Client: The target is a YtfJ family protein from Gallibacterium: MKRVRQLFMLSLVFPFSAMAHNLTVGQAPIAVNNVQSGEIILNGDKVQYQAWNSNTLAGKVRVVQHMAGRISVKSMNDPLMDKIKAAHFPHDKYQTTTIVNVADATLGMSSMAKSKTEKGKKEFPYTSVIVDENGKVKNAWQLRPENSLILVLDKQGKVQFAKEGKLSDAENKQVVDLVSKLIQQ

The starting design is a 71-residue minibinder: QELRLTDEEQAFLEQFDRDYERMRRRMRRARARGASPEALAQMRDDFFEEVFNDPFLKFRPDLARLVEEYR

Co-folded model of the target and the binder:
């Protein structure tokens, strides 16, 4: 005799799980611990990895870019990130954080995605850069696979803006203005 | 360095990702049927030859350079 309750509950879970991330304005993101490979640490020319915890996101205003390691996803919000770089926000108050989800990298390109991520850290060493081999951040924040997230955090680590996908020009301006405001607080 | 993608260029990269994965799946099936490493390398080379012969890239050298980095 099959249990009707089990079939009914499986059907109900799938539609709801596909619909939304859990990043809520005014709250800290769901904590994620022991992300590996972790944060890229430069020691001279050497690349080292340190297991990463999301509680390190507090302390500075941040734009967090979480993205699958795909050429189309990596480039998706370059217009925003170029504006952030051009704004020259002070490093004692602001830090860009990039989280690359290698678990969702293009098939056969995981090593390339990781290597390009390391190159990006060497080019912009003041940026915090995290390599997530297992999609732990994606799963904790309930992000869509093979996509991009732009997340703005205040210095207490609370969400002020969250959007998956490509931001419009108006949204790019909104994010830059928001960061400028938060830095002054 | 200051590459800013139009919507059409973004769509091209999205199609490139899908086409690359399709090519990788063809290579996997060919390997399962006994294709040599040389035959698999040729499949990959043929894919990139077709990509770089696409007229869309002919007049977009910055985009072509970006795609070349994945070769």

How does it sit on the target?

Consultant: The prediction cannot place it reliably, so it has no contacts to describe. Every structure and binding outcome we discuss is computed rather than measured. Each step modifies the incumbent, meaning the best design so far.

Client: How would binding shift if the binder took on p.Asp17Glu/p.Tyr70Arg?

Consultant: It would likely weaken, so the start remains the incumbent. An acid in helix 1 lengthens, and an aromatic ring in helix 3 gives way to a positive charge. Neither design has a dependable placement, so contacts cannot explain the decline.

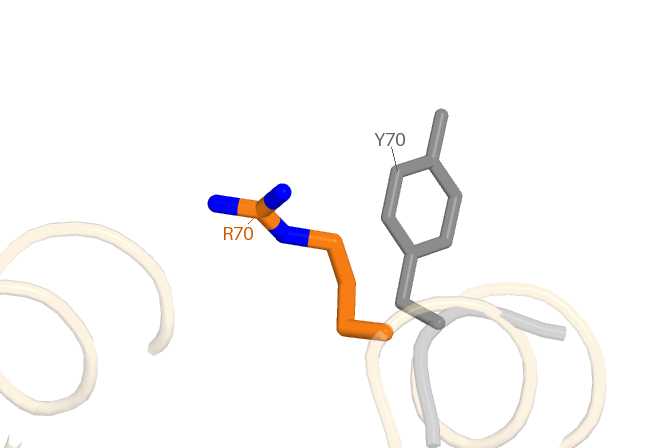
Close-up of p.Tyr70Arg with the old binder laid onto the new pose, the old side chain gray and the new orange; target residues, elsewhere blue, are too distant to draw. Throughout, dashed lines are the polar contacts of just the one model drawn; some don't hold up in repeat predictions, and the text doesn't count them.

Client: Is p.Arg28Gln neutral as far as binding goes?

Consultant: No, it is predicted to be beneficial, and it is carried forward. The binder now has a definite position, with its Gln28, in helix 1, just grazing target Leu107. Removing a charge near that hydrophobic residue may help, though so faint a contact explains little.

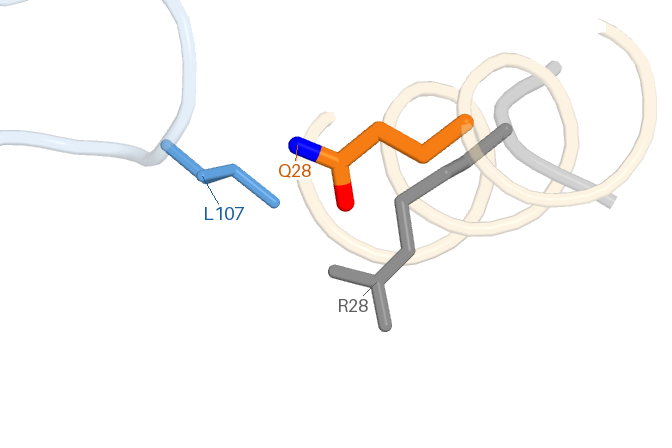
Binder substitution p.Arg28Gln beside target Leu107.

Client: Would p.Glu2His/p.Arg4Pro compromise the binder's hold?

Consultant: Unlikely; the predicted hold tightens greatly, and both join the incumbent. They sit in the binder's opening loop. Glu2 has no consistent partner, whereas His2 brushes target Asp78 and Asp82. Pro4 rests against target Pro79 as Arg4 does, but gives up a salt bridge to target Asp169. Binder Asp17 also gains packing against target Arg70. Proline may usefully stiffen the loop, but this step cannot apportion the credit.

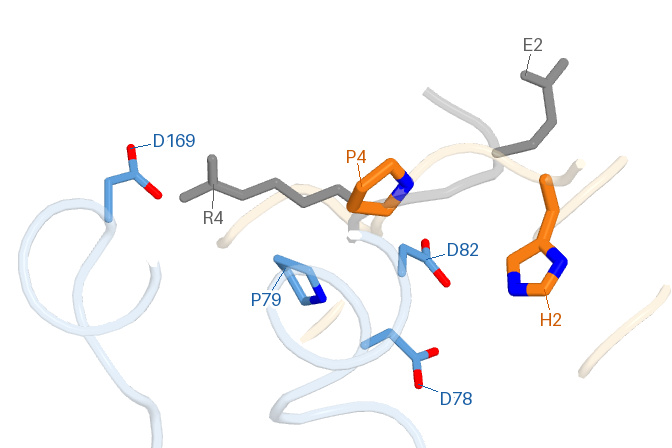
Binder substitutions p.Glu2His/p.Arg4Pro with target Asp78, Pro79, Asp82 and Asp169.

Client: What happens to binding with p.Tyr70Gly?

Consultant: It is predicted to weaken sharply, and the incumbent stays. Binder Tyr70 lies against target Ile71, Met109, Met112 and Lys116, a largely hydrophobic patch. With glycine, the binder has no reliable placement. Removing the ring presumably uncovers that patch, and glycine may also loosen helix 3.

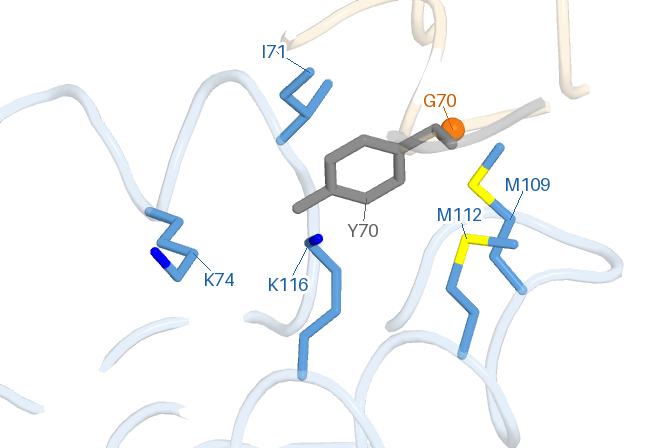
The p.Tyr70Gly variant laid onto the earlier pose, with target Ile71, Lys74, Met109, Met112 and Lys116.

Client: Is p.Asp17His/p.Tyr20Glu a neutral change?

Consultant: No, it is modelled as highly detrimental and is dropped. In helix 1, Asp17 packs and forms a salt bridge with target Arg70, and hydrogen-bonds to target Thr106 and Ser72, including the serine's backbone. Binder Tyr20 covers target Thr106 and Met109. The variant cannot be positioned with confidence. Losing the polar network, putting a charge beside methionine, or both could be responsible.

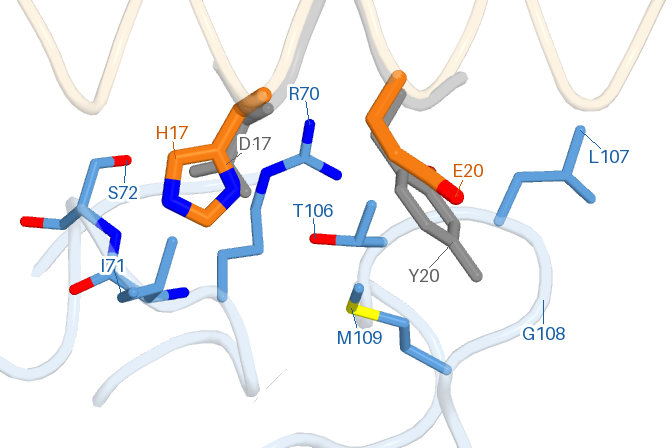
The p.Asp17His/p.Tyr20Glu variant laid onto the earlier pose, with target Arg70, Ser72, Thr106 and Met109 among the residues drawn.

Client: Would p.Asp17Tyr alone compromise the hold?

Consultant: Yes, severely in the prediction, so Asp17 stays. The binder's position again becomes uncertain, this time from a single substitution. A bulky, neutral ring probably cannot replace a small carboxylate among target Arg70, Ser72 and Thr106, all of which offer hydrogen bond donors.

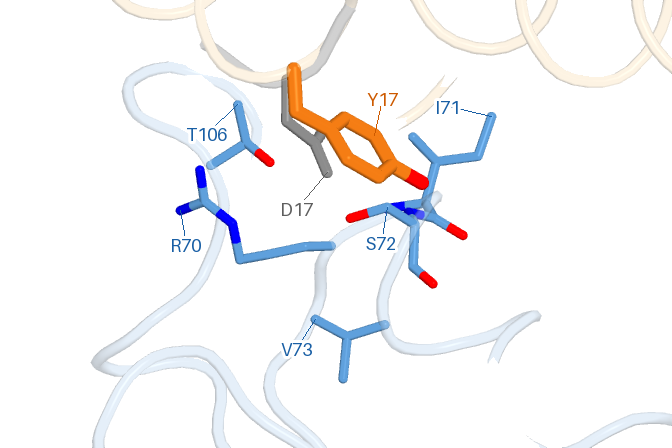
The p.Asp17Tyr variant laid onto the earlier pose, near target Arg70, Ser72 and Thr106.

Client: How would binding respond to p.Leu66Phe?

Consultant: It is expected to weaken greatly, so leucine is retained. Binder Leu66, in helix 3, meets target Ile71, while the phenylalanine variant finds no trustworthy arrangement. Both side chains are hydrophobic, which suggests that shape matters here and the larger, rigid ring fits poorly.

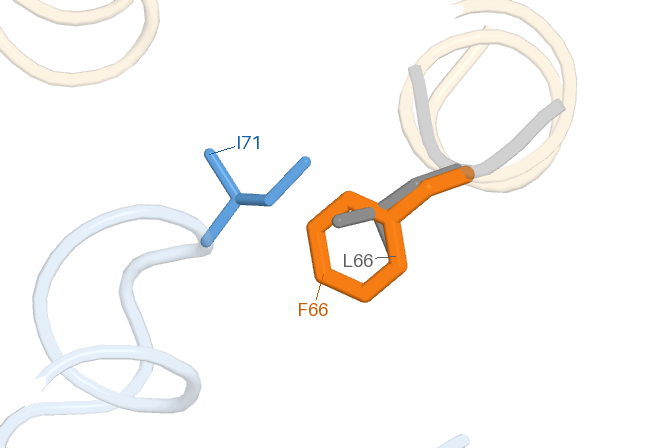
The p.Leu66Phe variant laid onto the earlier pose, beside target Ile71.

Client: Is p.Tyr70Met neutral for binding?

Consultant: No, it is predicted to be detrimental, and Tyr70 stays. Methionine still reaches target Ile71 and Met109, but not Met112 or Lys116. Helix 1 loses packing too: binder Glu14, Phe16 and Asp17 against target Ser72, Met109 and Arg70, respectively. The setback is smaller than with glycine, so a flexible hydrophobic chain seems to do part of the ring's job.

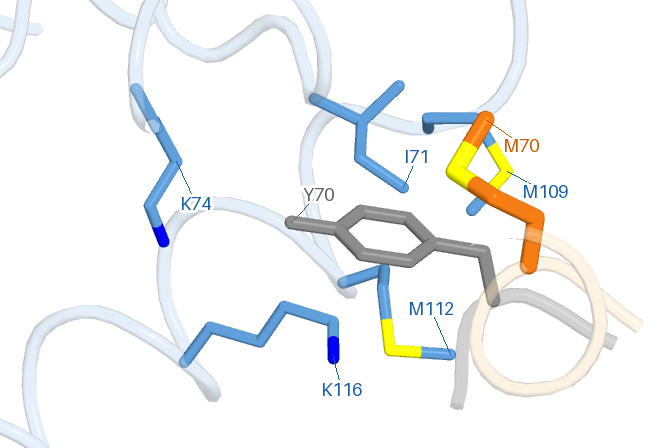
Binder substitution p.Tyr70Met with target Ile71, Lys74, Met109, Met112 and Lys116.

Client: Would p.Glu69Arg loosen the binder's grip?

Consultant: Yes, the modelled grip is far weaker, and the incumbent stands. Binder Glu69, in helix 3, forms a salt bridge with target Lys116. With arginine, no clear binding arrangement emerges, plausibly because reversing the charge turns attraction into repulsion.

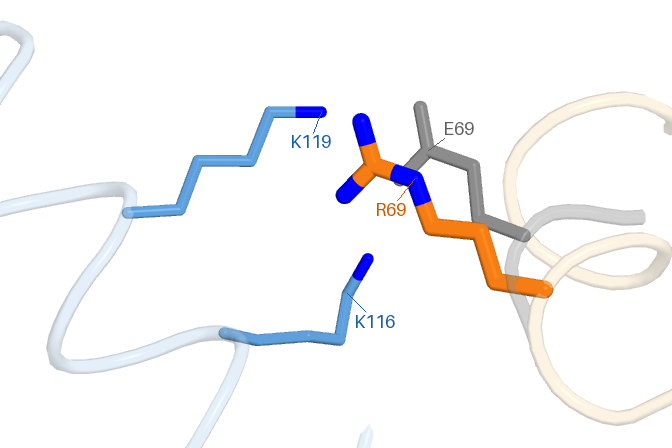
The p.Glu69Arg variant laid onto the earlier pose, with target Lys116 and Lys119.

Client: How would binding shift with p.Arg25Glu?

Consultant: The prediction is that it weakens, so Arg25 remains. Either side chain at this helix 1 position only skims target Leu107, and the contacts do not account for the loss. Longer-range electrostatics is one possible cause.

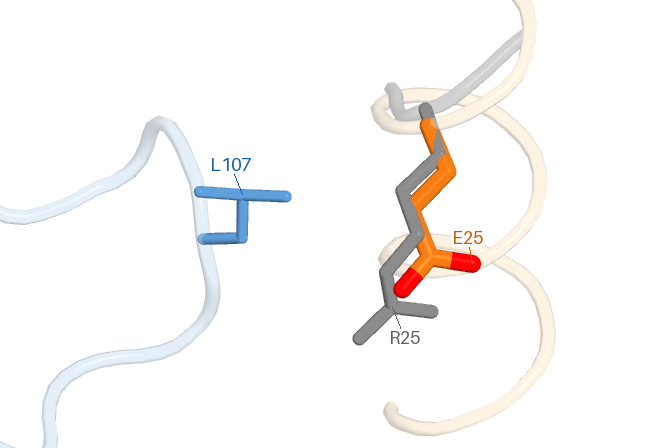
Binder substitution p.Arg25Glu near target Leu107.

Client: Is p.Arg24Tyr a neutral substitution?

Consultant: No, it is computed to be beneficial, and this variant becomes the incumbent. In helix 1, Arg24 leans on target Leu107, while Tyr24 covers both Leu107 and Gly108. Glycine leaves the target's loop backbone accessible, which probably suits a flat ring. Binder Tyr20 also gains contact with Gly108, and binder His2 now packs against target Asp78 and hydrogen-bonds to Asp82. A hydrogen bond from binder Gln10 to target Ser75 is lost.

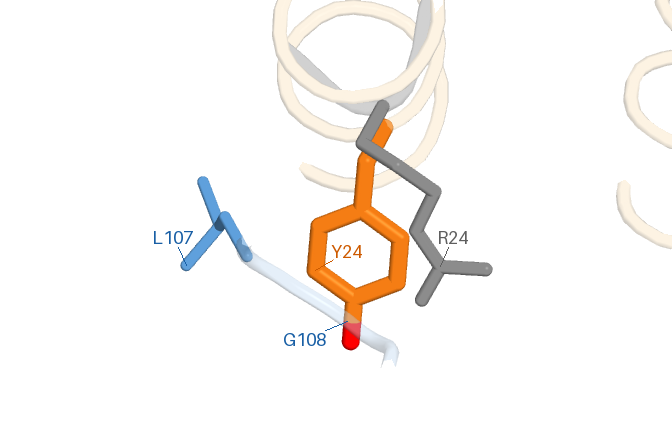
Binder substitution p.Arg24Tyr with target Leu107 and Gly108.

Client: Would p.Glu14Ala compromise the hold on the target?

Consultant: Unlikely; the predicted hold stays about the same, and the incumbent is kept. Glu14, in helix 1, rests on target Ser72, which alanine scarcely reaches. Binder His2 also loses its packing with target Asp78 and its hydrogen bond to Asp82. These contacts apparently contribute little.

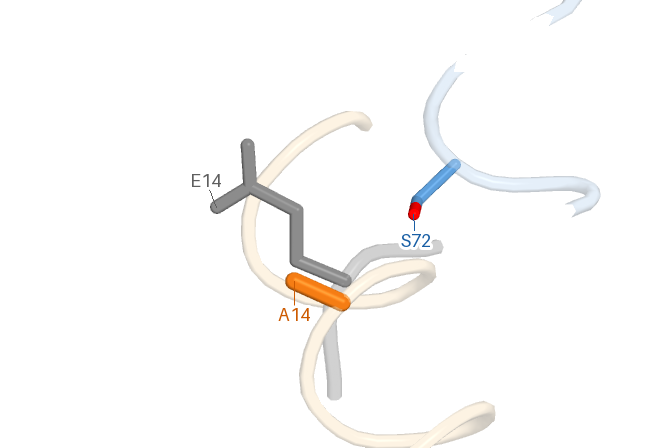
Binder substitution p.Glu14Ala beside target Ser72.

Client: What would p.Leu5Phe/p.Leu13Phe do to binding?

Consultant: It is predicted to weaken it, so both leucines stay. In the binder's loop, Leu5 lightly contacts target Ser75 and Lys166, whereas Phe5 settles against Ser75. In helix 1, either residue at position 13 meets target Ile71 and Ser72. Elsewhere, binder His2 loses packing with target Asp78, and binder Glu69 loses its backbone hydrogen bond to target Lys116. The added bulk may nudge the binder out of position, but neither ring can be singled out.

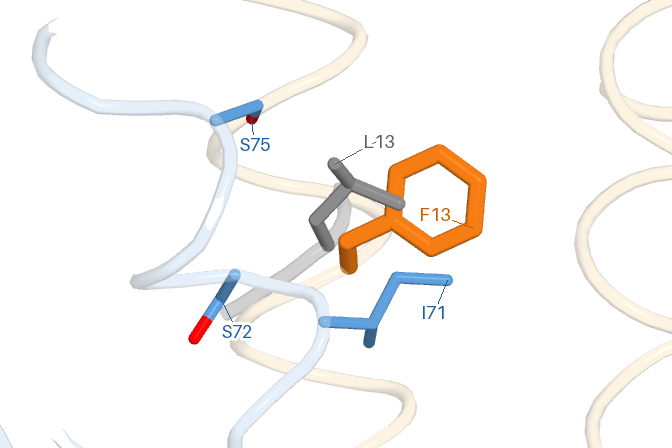
Binder substitution p.Leu13Phe with target Ile71, Ser72 and Ser75.

Client: Is p.Asp17Tyr/p.Tyr70Trp neutral as far as binding goes?

Consultant: No, it is predicted to be very detrimental and is not adopted. It alters both the polar network at target Arg70, Ser72 and Thr106 and the packing around target Met109 and Met112, and the binder's placement becomes unreliable. Since p.Asp17Tyr alone causes a large loss, this says little about tryptophan at position 70.

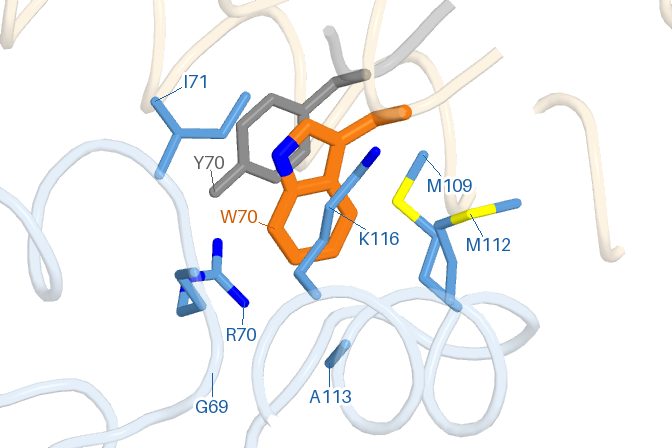
Binder substitution p.Tyr70Trp with target residues including Ile71, Met109, Met112 and Lys116.

Client: Would p.His2Glu undermine the binder's hold?

Consultant: Unlikely; the computed hold is much the same, and the incumbent keeps His2. Restoring glutamate gives up the packing with target Asp78 and the hydrogen bond to Asp82, with no lasting contact in exchange. That suggests Pro4 supplies most of the gain from p.Glu2His/p.Arg4Pro, although the binder now also carries Tyr24.

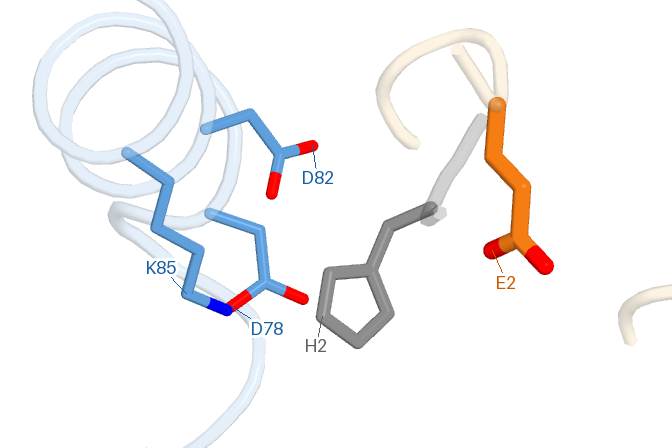
Binder substitution p.His2Glu with target Asp78, Asp82 and Lys85.

Client: How would binding shift if the binder took on p.Glu69Arg/p.Tyr70Arg?

Consultant: It is expected to weaken greatly, leaving the incumbent in place. Binder Glu69 holds target Lys116 through a salt bridge and a backbone hydrogen bond, while binder Tyr70 covers the neighbouring hydrophobic patch. The variant has no convincing placement. Two positive charges probably suit this surface poorly, but p.Glu69Arg alone is already very costly, so the share due to binder Arg70 is unknown.

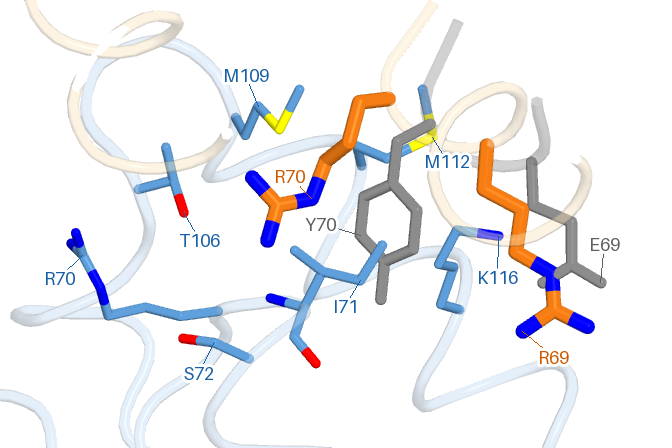
The p.Glu69Arg/p.Tyr70Arg variant laid onto the earlier pose, with target residues including Ile71, Met109, Met112 and Lys116.

Client: Which design ranks best overall?

Consultant: The one carrying p.Glu2His/p.Arg4Pro/p.Arg24Tyr/p.Arg28Gln. It has a confidently modelled interface and is predicted to bind far better than the start. Its sequence is: QHLPLTDEEQAFLEQFDRDYERMYRRMQRARARGASPEALAQMRDDFFEEVFNDPFLKFRPDLARLVEEYR

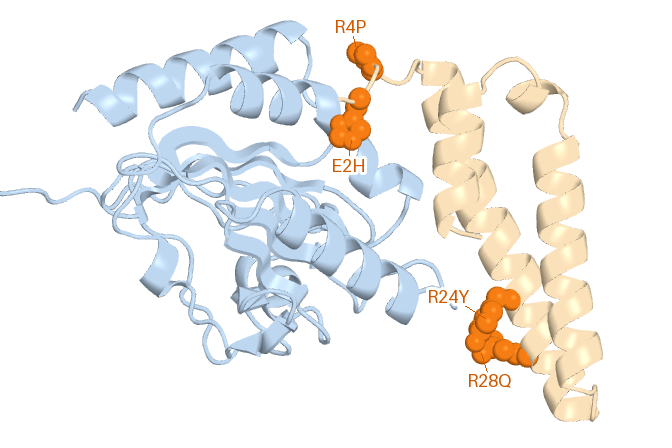
The whole final complex, with the target pale blue, the binder pale orange and side chains that differ from the start as orange spheres.

Client: What does this target want from a binder?

Consultant: The predictions favor helices 1 and 3 jointly covering target Ile71 and Met109, with matched charges nearby. In helix 3, that means a leucine at 66, an acid at 69 facing target Lys116, and tyrosine at 70 spanning the hydrophobic patch.

In helix 1, they favor a small acid at 17 for target Arg70, Ser72 and Thr106, and an aromatic ring at 24 over target Leu107 and Gly108. Binder Leu13, Phe16 and Tyr20 add packing, while binder Asp7 and Glu21 form salt bridges with target Lys166 and Arg70, respectively, though none of these is varied alone. Binder Arg25, Gln28 and probably Pro4 are preferred for less clear reasons, and positions 2 and 14 tolerate the substitutions tried.

The predictions argue against reversing the binder's charge at 25 or 69, putting bulky rings at 17 or 66 or at 5 and 13 together, and trading Tyr70 for a smaller residue.